# Nanobody design against a Rhizobium tetratricopeptide repeat protein

Target sequence: MPEPRRKWDAAIWLHASIGDAQREDGDLIGALESFQQAAASSDGYANSFVQLGIGTCLYDLGRQEESTDPLLRAYMGEGEEIFEESNPEYLDHLRERKLIG

Starting nanobody, numbered sequentially along the chain: QVQLVESGGGLVQAGDSLRLSCAASGRTGSLRSVAWFRQAPGKEREFVAAILWSRGRTYYADSVRGRFTISKDNAKNTVNLRMNSLKSEDTAIYYCAARGGLFVIFVDEEFFYRYWGQGTQVTVSS

Modelled complex:
Amino acid sequence: MPEPRRKWDAAIWLHASIGDAQREDGDLIGALESFQQAAASSDGYANSFVQLGIGTCLYDLGRQEESTDPLLRAYMGEGEEIFEESNPEYLDHLRERKLIG
Amino acid sequence: QVQLVESGGGLVQAGDSLRLSCAASGRTGSLRSVAWFRQAPGKEREFVAAILWSRGRTYYADSVRGRFTISKDNAKNTVNLRMNSLKSEDTAIYYCAARGGLFVIFVDEEFFYRYWGQGTQVTVSS
Repeated sequence: MPEPRRKWDAAIWLHASIGDAQREDGDLIGALESFQQAAASSDGYANSFVQLGIGTCLYDLGRQEESTDPLLRAYMGEGEEIFEESNPEYLDHLRERKLIG
Repeated sequence: QVQLVESGGGLVQAGDSLRLSCAASGRTGSLRSVAWFRQAPGKEREFVAAILWSRGRTYYADSVRGRFTISKDNAKNTVNLRMNSLKSEDTAIYYCAARGGLFVIFVDEEFFYRYWGQGTQVTVSS
């Protein structure tokens, strides 16, 4: 299992947690903004979970081509397990483009 | 909103079995995992077991693996924790917790669980 919270900068953690909650409530635009704030915080751009937040929000907003890069970054950093219980279309999106196996 | 209500706690003797239930109501269609946590007096709350809502994969803390079984009853929207071979160190308040967020891989991290029951006391006497 990954080492979730003790490795995260407080600003990354704050913005990503807000984004996660906003997304859960159906506020995809707000969630995307929050995850982008997390990406802009410290080394948040390199955080696979921040990238998952960005990619899934873009995908669900209908901006599927923009979602490719952040979804791929999330996969490359944490593998298939980061997508557990998520919409299977996210991984299918990457598979259809032959970016993953 | 999701509401969680635990039941089934009580006083038992070492070696006994007990079954806890967690009834979920409200917008349960958005849930991604349900877990049990416990807190003994003077100790930090610790992860016990989790079940993924759709796939049903289960996870257990090392201290309970082989003795406890988490399961889900889809018809009743309940999650059960069957506790066998109870020990005095299992004495704690047991909390049901649920989450719907993206970071489901962190099954044992209480911070990611948005919804919590009030807890049910389990006391195991020698």

All structures and binding effects described here are computed predictions, not measurements.

## 1. R57L + V104P + I105R

The binder's Arg57 in CDR2 forms a salt bridge with target Glu84. In CDR3, Val104 packs against target Glu84 and Glu85, and Ile105 against Pro2, Phe49 and Glu81. Together, the mutations are expected to reduce affinity sharply. No reliable binding pose emerges, and no single mutation can be blamed.

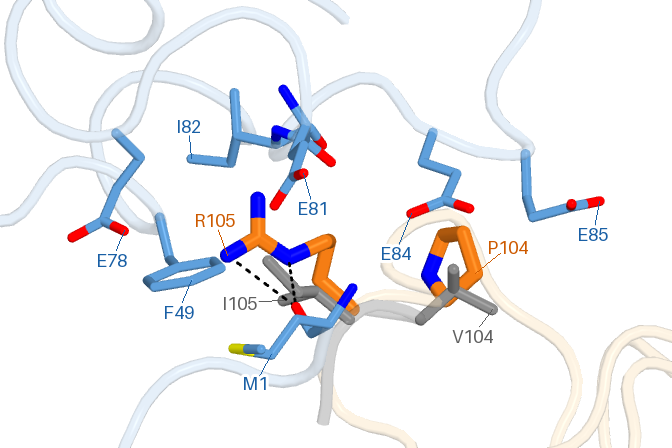
I105R and V104P near target Phe49, Glu81, Glu84 and Glu85, with old side chains gray, new ones orange and target residues blue. Dashes in these pictures mark polar contacts in a single prediction; the text goes by what most predictions agree on, which may be fewer bonds.

## 2. L102G

Leu102 in CDR3 rests against target Arg23, Leu52 and Thr56, its backbone hydrogen-bonded to Asp20. Glycine is expected to reduce affinity greatly. The candidate cannot be placed with confidence, probably because glycine removes a hydrophobic anchor and loosens the loop.

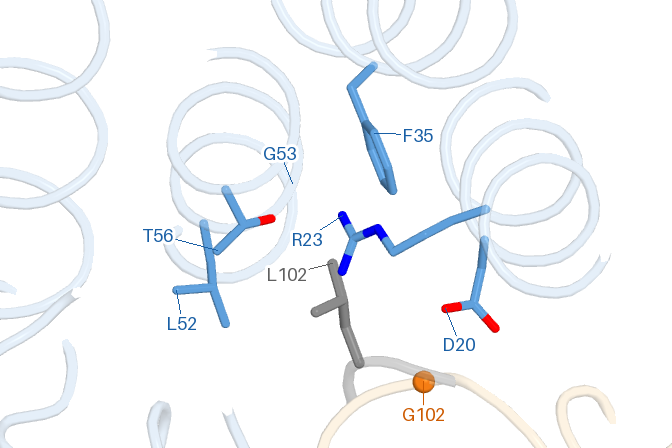
L102G among target Asp20, Arg23, Leu52 and Thr56.

## 3. R32N + R55N + F106Y

Arg32 in CDR1 touches target Glu85, while Arg55 in CDR2 pairs with Glu84 and hydrogen-bonds to Glu85 through the backbone. Phe106 in CDR3 meets target Pro4 and Phe49. Reduced affinity is expected. The pose is uncertain, though losing positive charge beside acidic residues may contribute.

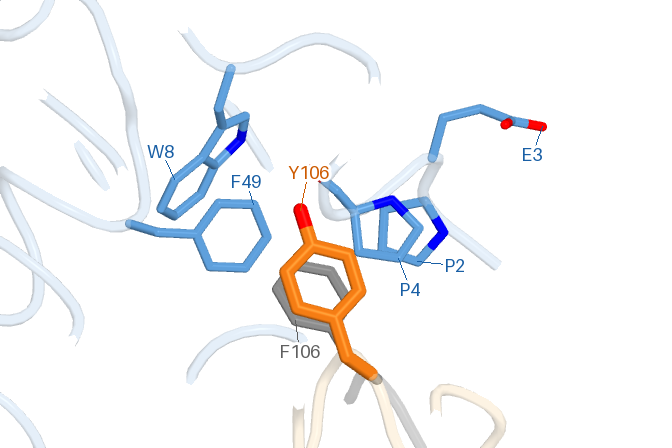
F106Y laid onto the earlier design's pose, near target Pro4, Trp8 and Phe49.

## 4. S54R

Ser54 in CDR2 makes side-chain and backbone hydrogen bonds with target Glu85. Arginine is expected to leave affinity essentially unchanged, so the starting design remains the current lead. Packing against Glu85 replaces the hydrogen bonds, apparently an even trade, and binder Arg99 gains a salt bridge to target Asp20.

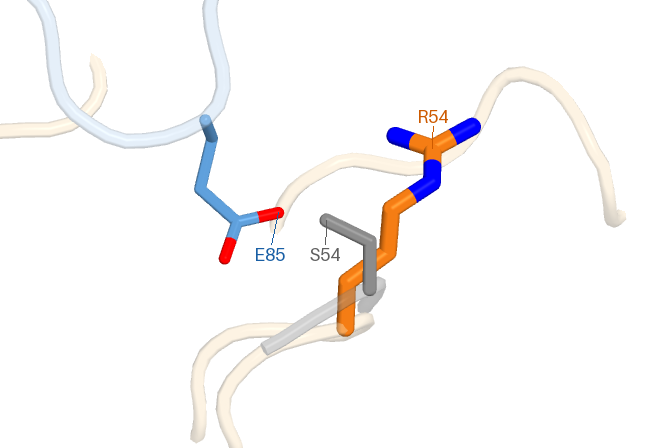
S54R beside target Glu85.

## 5. G101E + F103L + E109Q

In CDR3, Gly101 grazes target Asp20 and Glu24, Phe103 packs against Asp20, Phe35 and Phe49, and Glu109 brushes Arg5. This candidate is expected to reduce affinity severely. It yields no dependable pose. Placing glutamate beside acidic target residues is a plausible cause, but is not tested alone.

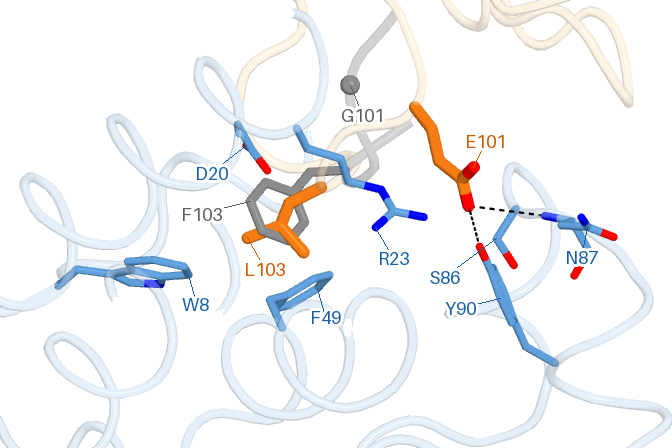
F103L and G101E near target Asp20, Arg23 and Phe49.

## 6. S54R + R55A + V104L

The binder's Ser54 and Arg55 hydrogen-bond to target Glu85, Arg55 pairs with Glu84, and Val104 lies against both glutamates. The combination is expected to enhance affinity and becomes the current lead.

Binder Arg54 now forms a salt bridge with Glu85, and both it and Ala55 retain backbone bonds to that residue. Ala55 packs on Glu84, and Leu104 on both glutamates. Since S54R alone is neutral, the gain seems to need at least one accompanying mutation.

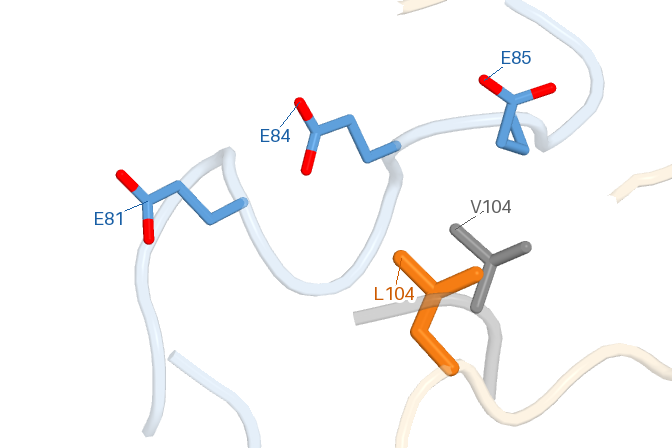
V104L beside target Glu81, Glu84 and Glu85.

## 7. F103L

The binder's Phe103 contacts target Ala16, Asp20, Phe35 and Phe49. Leucine is expected to enhance affinity, and the current lead adopts it. Leu103 keeps the packing on Asp20, Phe35 and Phe49 and adds a backbone hydrogen bond to Asp20, suggesting that a smaller hydrophobe seats the loop better. The loss in candidate 5 therefore probably reflects its other mutations or its different background.

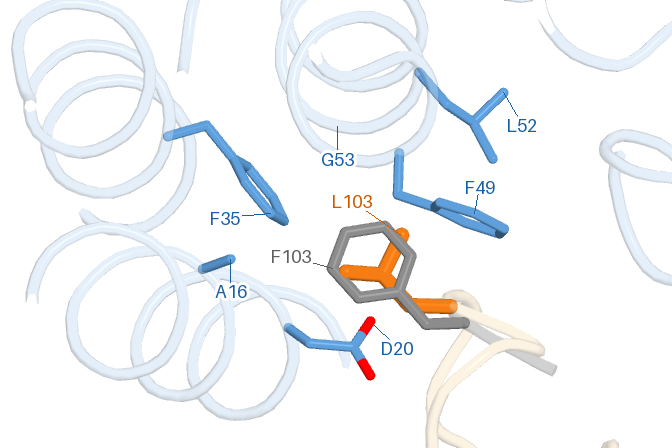
F103L among target Ala16, Asp20, Phe35 and Phe49.

## 8. L104V

Binder Leu104 packs against target Glu85 in the current lead. A return to valine is expected to reduce affinity. Val104 touches target Phe49 instead, and binder Arg54 exchanges its Glu85 salt bridge for packing and hydrogen bonds to target Ser86 and Asn87. This suggests that leucine contributes to the gain in candidate 6.

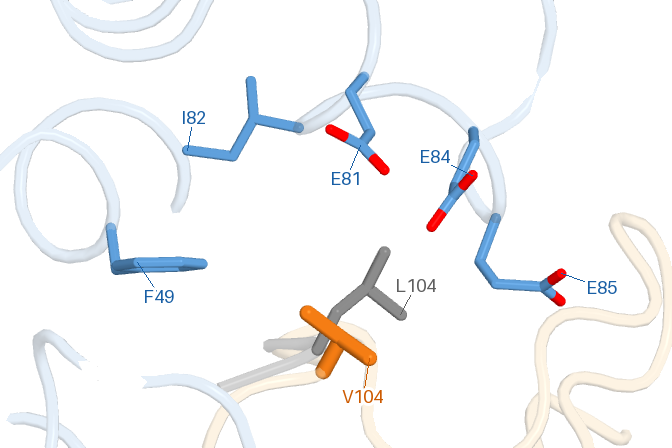
L104V near target Phe49, Glu84 and Glu85.

## 9. G100K + F106N + E109W

In CDR3, Gly100 makes a backbone hydrogen bond with target Glu24, Phe106 now packs against Trp8, Ser17 and Asp20, and Glu109 pairs with Arg5. Changing them together is expected to reduce affinity drastically. The model finds no convincing pose, and the individual effects cannot be separated.

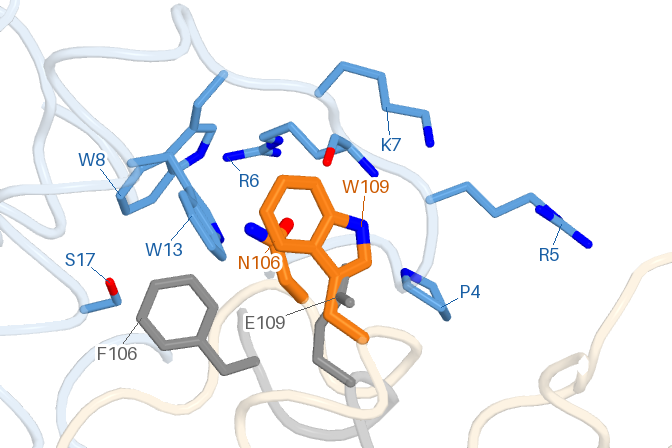
F106N and E109W near target Arg5, Trp8, Trp13 and Ser17.

## 10. Y59N

Tyr59 in CDR2 has no consistent contact with the target. Asparagine is expected to reduce affinity. It makes no steady contact either, and binder Phe106 gains packing on target Trp13, so the contacts do not explain the result.

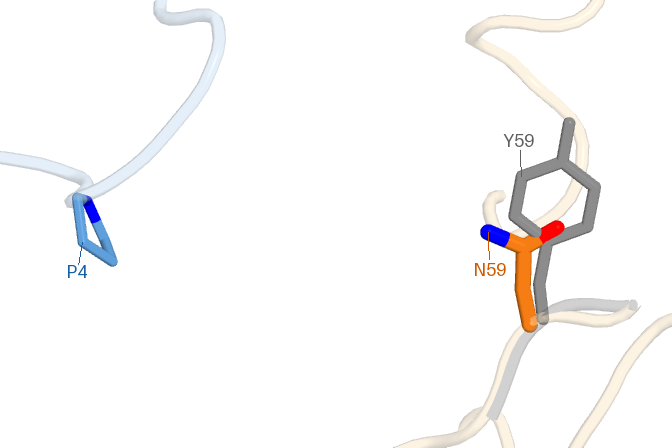
Y59N near target Pro4.

## 11. L104I

This candidate replaces binder Leu104, which leans on target Glu85, with its isomer. The expected effect is reduced affinity. Ile104 still touches Glu85, but binder Arg54 loses its salt bridge there, as it does with valine. Both substitutes branch close to the backbone, which may disturb the fit of neighboring CDR2.

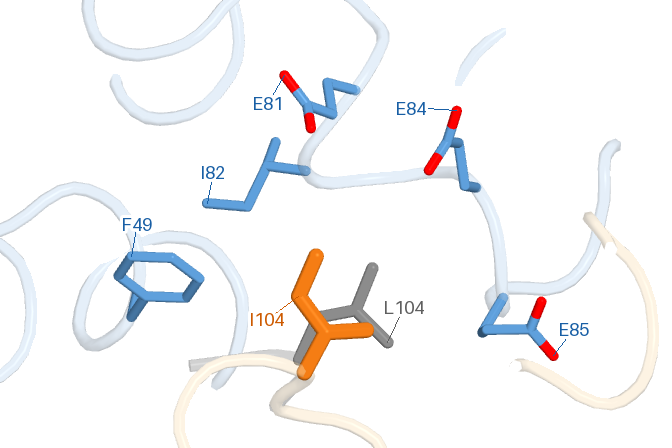
L104I near target Phe49, Glu84 and Glu85.

## 12. R54H + G100H + R114Y

Binder Arg54 pairs with target Glu85, and Gly100 hydrogen-bonds to Glu24. Arg114 in CDR3 forms salt bridges with target Glu24 and Asp25 and a hydrogen bond to the Ala21 backbone. These mutations are expected to reduce affinity heavily. The pose is unresolved, with lost charge pairing and added bulk at position 100 both possible causes.

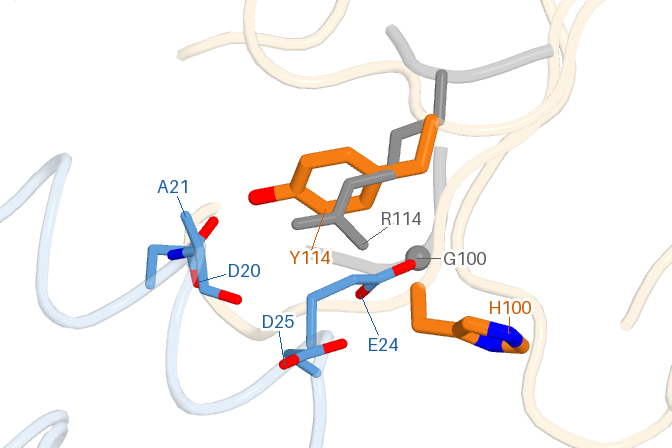
R114Y and G100H near target Ala21, Glu24 and Asp25.

## 13. I105E

The binder's Ile105 sits against target Pro4, Arg5, Trp8 and Phe49. With glutamate here, the candidate is expected to have reduced affinity. Glu105 touches target Arg6 and Phe49 without forming a salt bridge, and binder Leu103 loses contact with target Phe35. A charge probably suits this partly aromatic surface poorly.

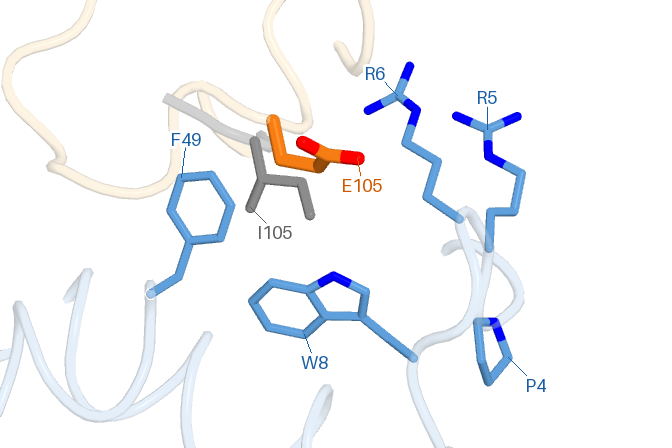
I105E among target Pro4, Arg5, Arg6, Trp8 and Phe49.

## 14. L52I + L102E + F112V

Leu52 in CDR2 packs on target Glu84 and Glu85. In CDR3, Leu102 hydrogen-bonds to target Asp20 and touches Arg23, Thr56 and Ser86, while Phe112 meets Trp13 and Ser17. The set is expected to reduce affinity substantially.

Binder Glu102 gains a salt bridge to Arg23 and a hydrogen bond to Ser86, but Ile52 retains only Glu85 and Val112 has no steady contact. The new polar bonds apparently cannot offset the lost packing and the cost of burying a charge.

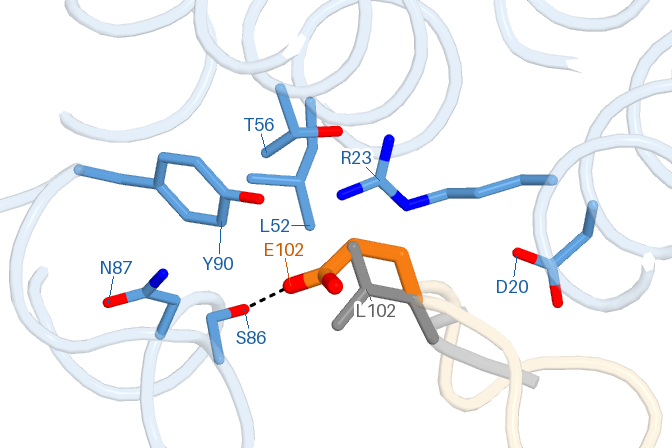
L102E among target Asp20, Arg23, Thr56 and Ser86.

## 15. R99K

Arg99 in CDR3 forms a salt bridge with target Asp20. Lysine is expected to reduce affinity steeply. Lys99 loses the bridge and only skims target Glu24, so arginine's reach or shape seems to matter beyond its charge.

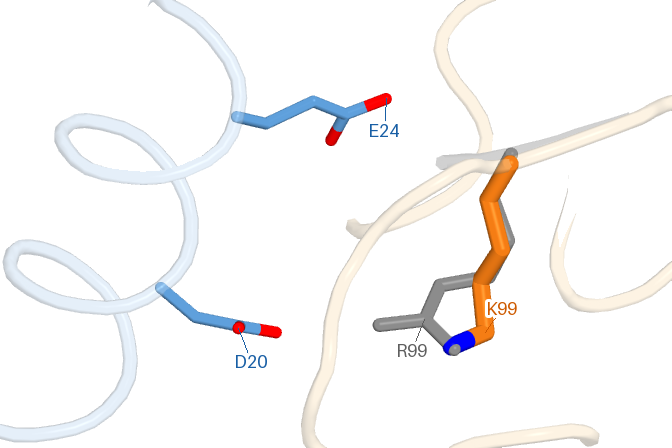
R99K near target Asp20 and Glu24.

## 16. G100Q

Binder Gly100 meets target Glu24 through a backbone hydrogen bond. Glutamine is expected to reduce affinity by a wide margin. Gln100 packs on Glu24 without that bond, and binder Arg114 loses its Ala21 hydrogen bond and Glu24 packing. There may be little room for a side chain, consistent with candidates 9 and 12.

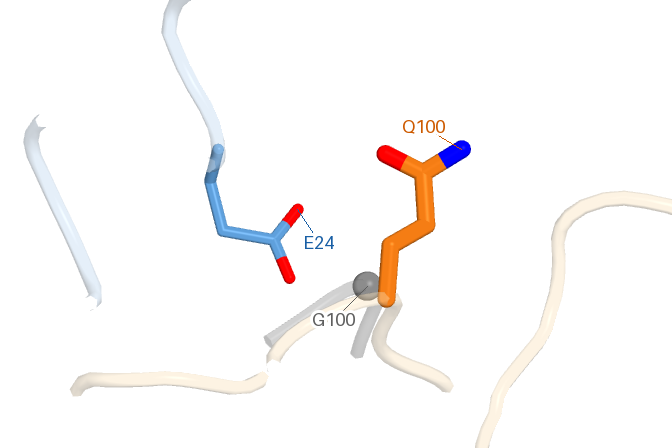
G100Q beside target Glu24.

## 17. R57Y

The binder's Arg57 packs against target Glu81 and Glu84 and forms salt bridges with both. A large reduction in affinity is expected with tyrosine. Tyr57 hardly reaches either glutamate, and binder Leu52, Arg54 and Ala55 also lose contacts. The arginine probably holds CDR2 against this acidic patch.

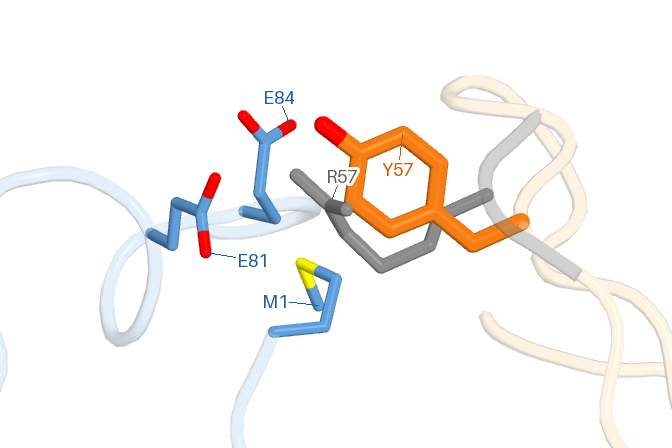
R57Y near target Glu81 and Glu84.

## 18. D108G

Asp108 in CDR3 pairs with target Arg5 but also lies near the like-charged Glu3. Glycine is expected to enhance affinity, making this candidate the current lead.

Binder Gly108 only brushes target Met1, while framework Phe47 gains packing on Met1 and Tyr59 on Pro2. Relief of repulsion or added flexibility may let the target's N-terminus settle, outweighing the lost salt bridges from binder positions 108 and 99 and a lost backbone bond from Gly101.

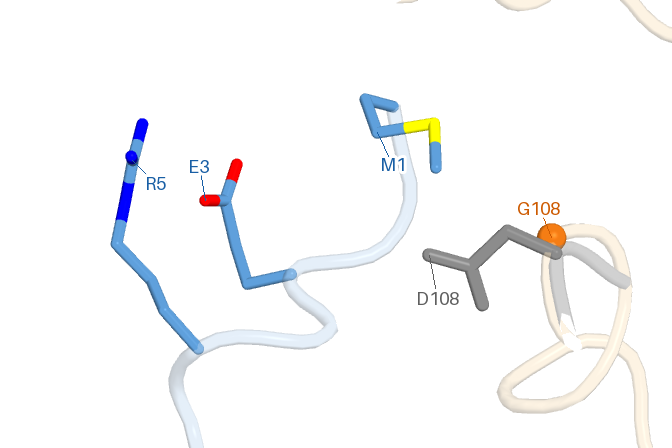
D108G near target Met1, Glu3 and Arg5.

## What the target wants

The best design carries S54R + R55A + F103L + V104L + D108G. It has a confidently modelled interface and is expected to enhance affinity greatly over the start.

Final sequence: QVQLVESGGGLVQAGDSLRLSCAASGRTGSLRSVAWFRQAPGKEREFVAAILWRAGRTYYADSVRGRFTISKDNAKNTVNLRMNSLKSEDTAIYYCAARGGLLLIFVGEEFFYRYWGQGTQVTVSS

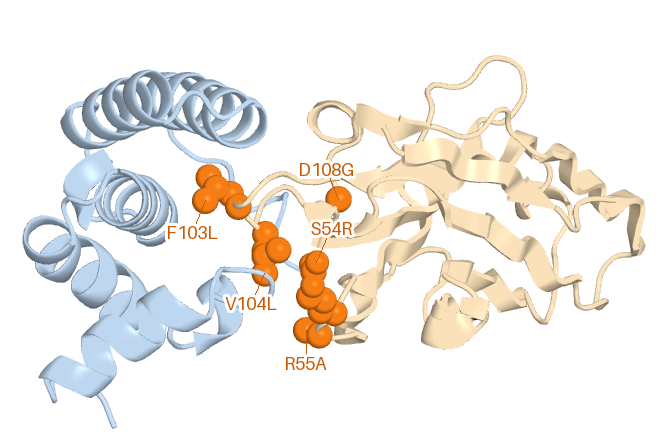
The final complex, with the target pale blue, the binder pale orange and side chains that differ from the start as orange spheres.

The predictions favor a hydrophobic CDR3 core. Binder Leu102 and Leu103 bond to target Asp20 through the backbone and cover Phe35, Phe49, Leu52 and Thr56, while Ile105 packs on Trp8 and Phe49. Position 104 prefers leucine to valine or isoleucine. Binder Phe106 and Phe112 pack near target Trp8 and Trp13, although neither is tested alone.

Around this core, the predictions favor arginines facing acidic residues: binder Arg57 at target Glu81 and Glu84, and, on less direct evidence, Arg54 at Glu85 and Arg114 at Glu24 and Asp25. Binder Arg99 and Tyr59 are also worth keeping, as is glycine at positions 100 and 108.

The predictions argue against bulk at binder position 100, removing the side chain at 102, and acidic residues at 105 or 108. Even conservative swaps can be costly here, and a new salt bridge does not guarantee higher predicted affinity.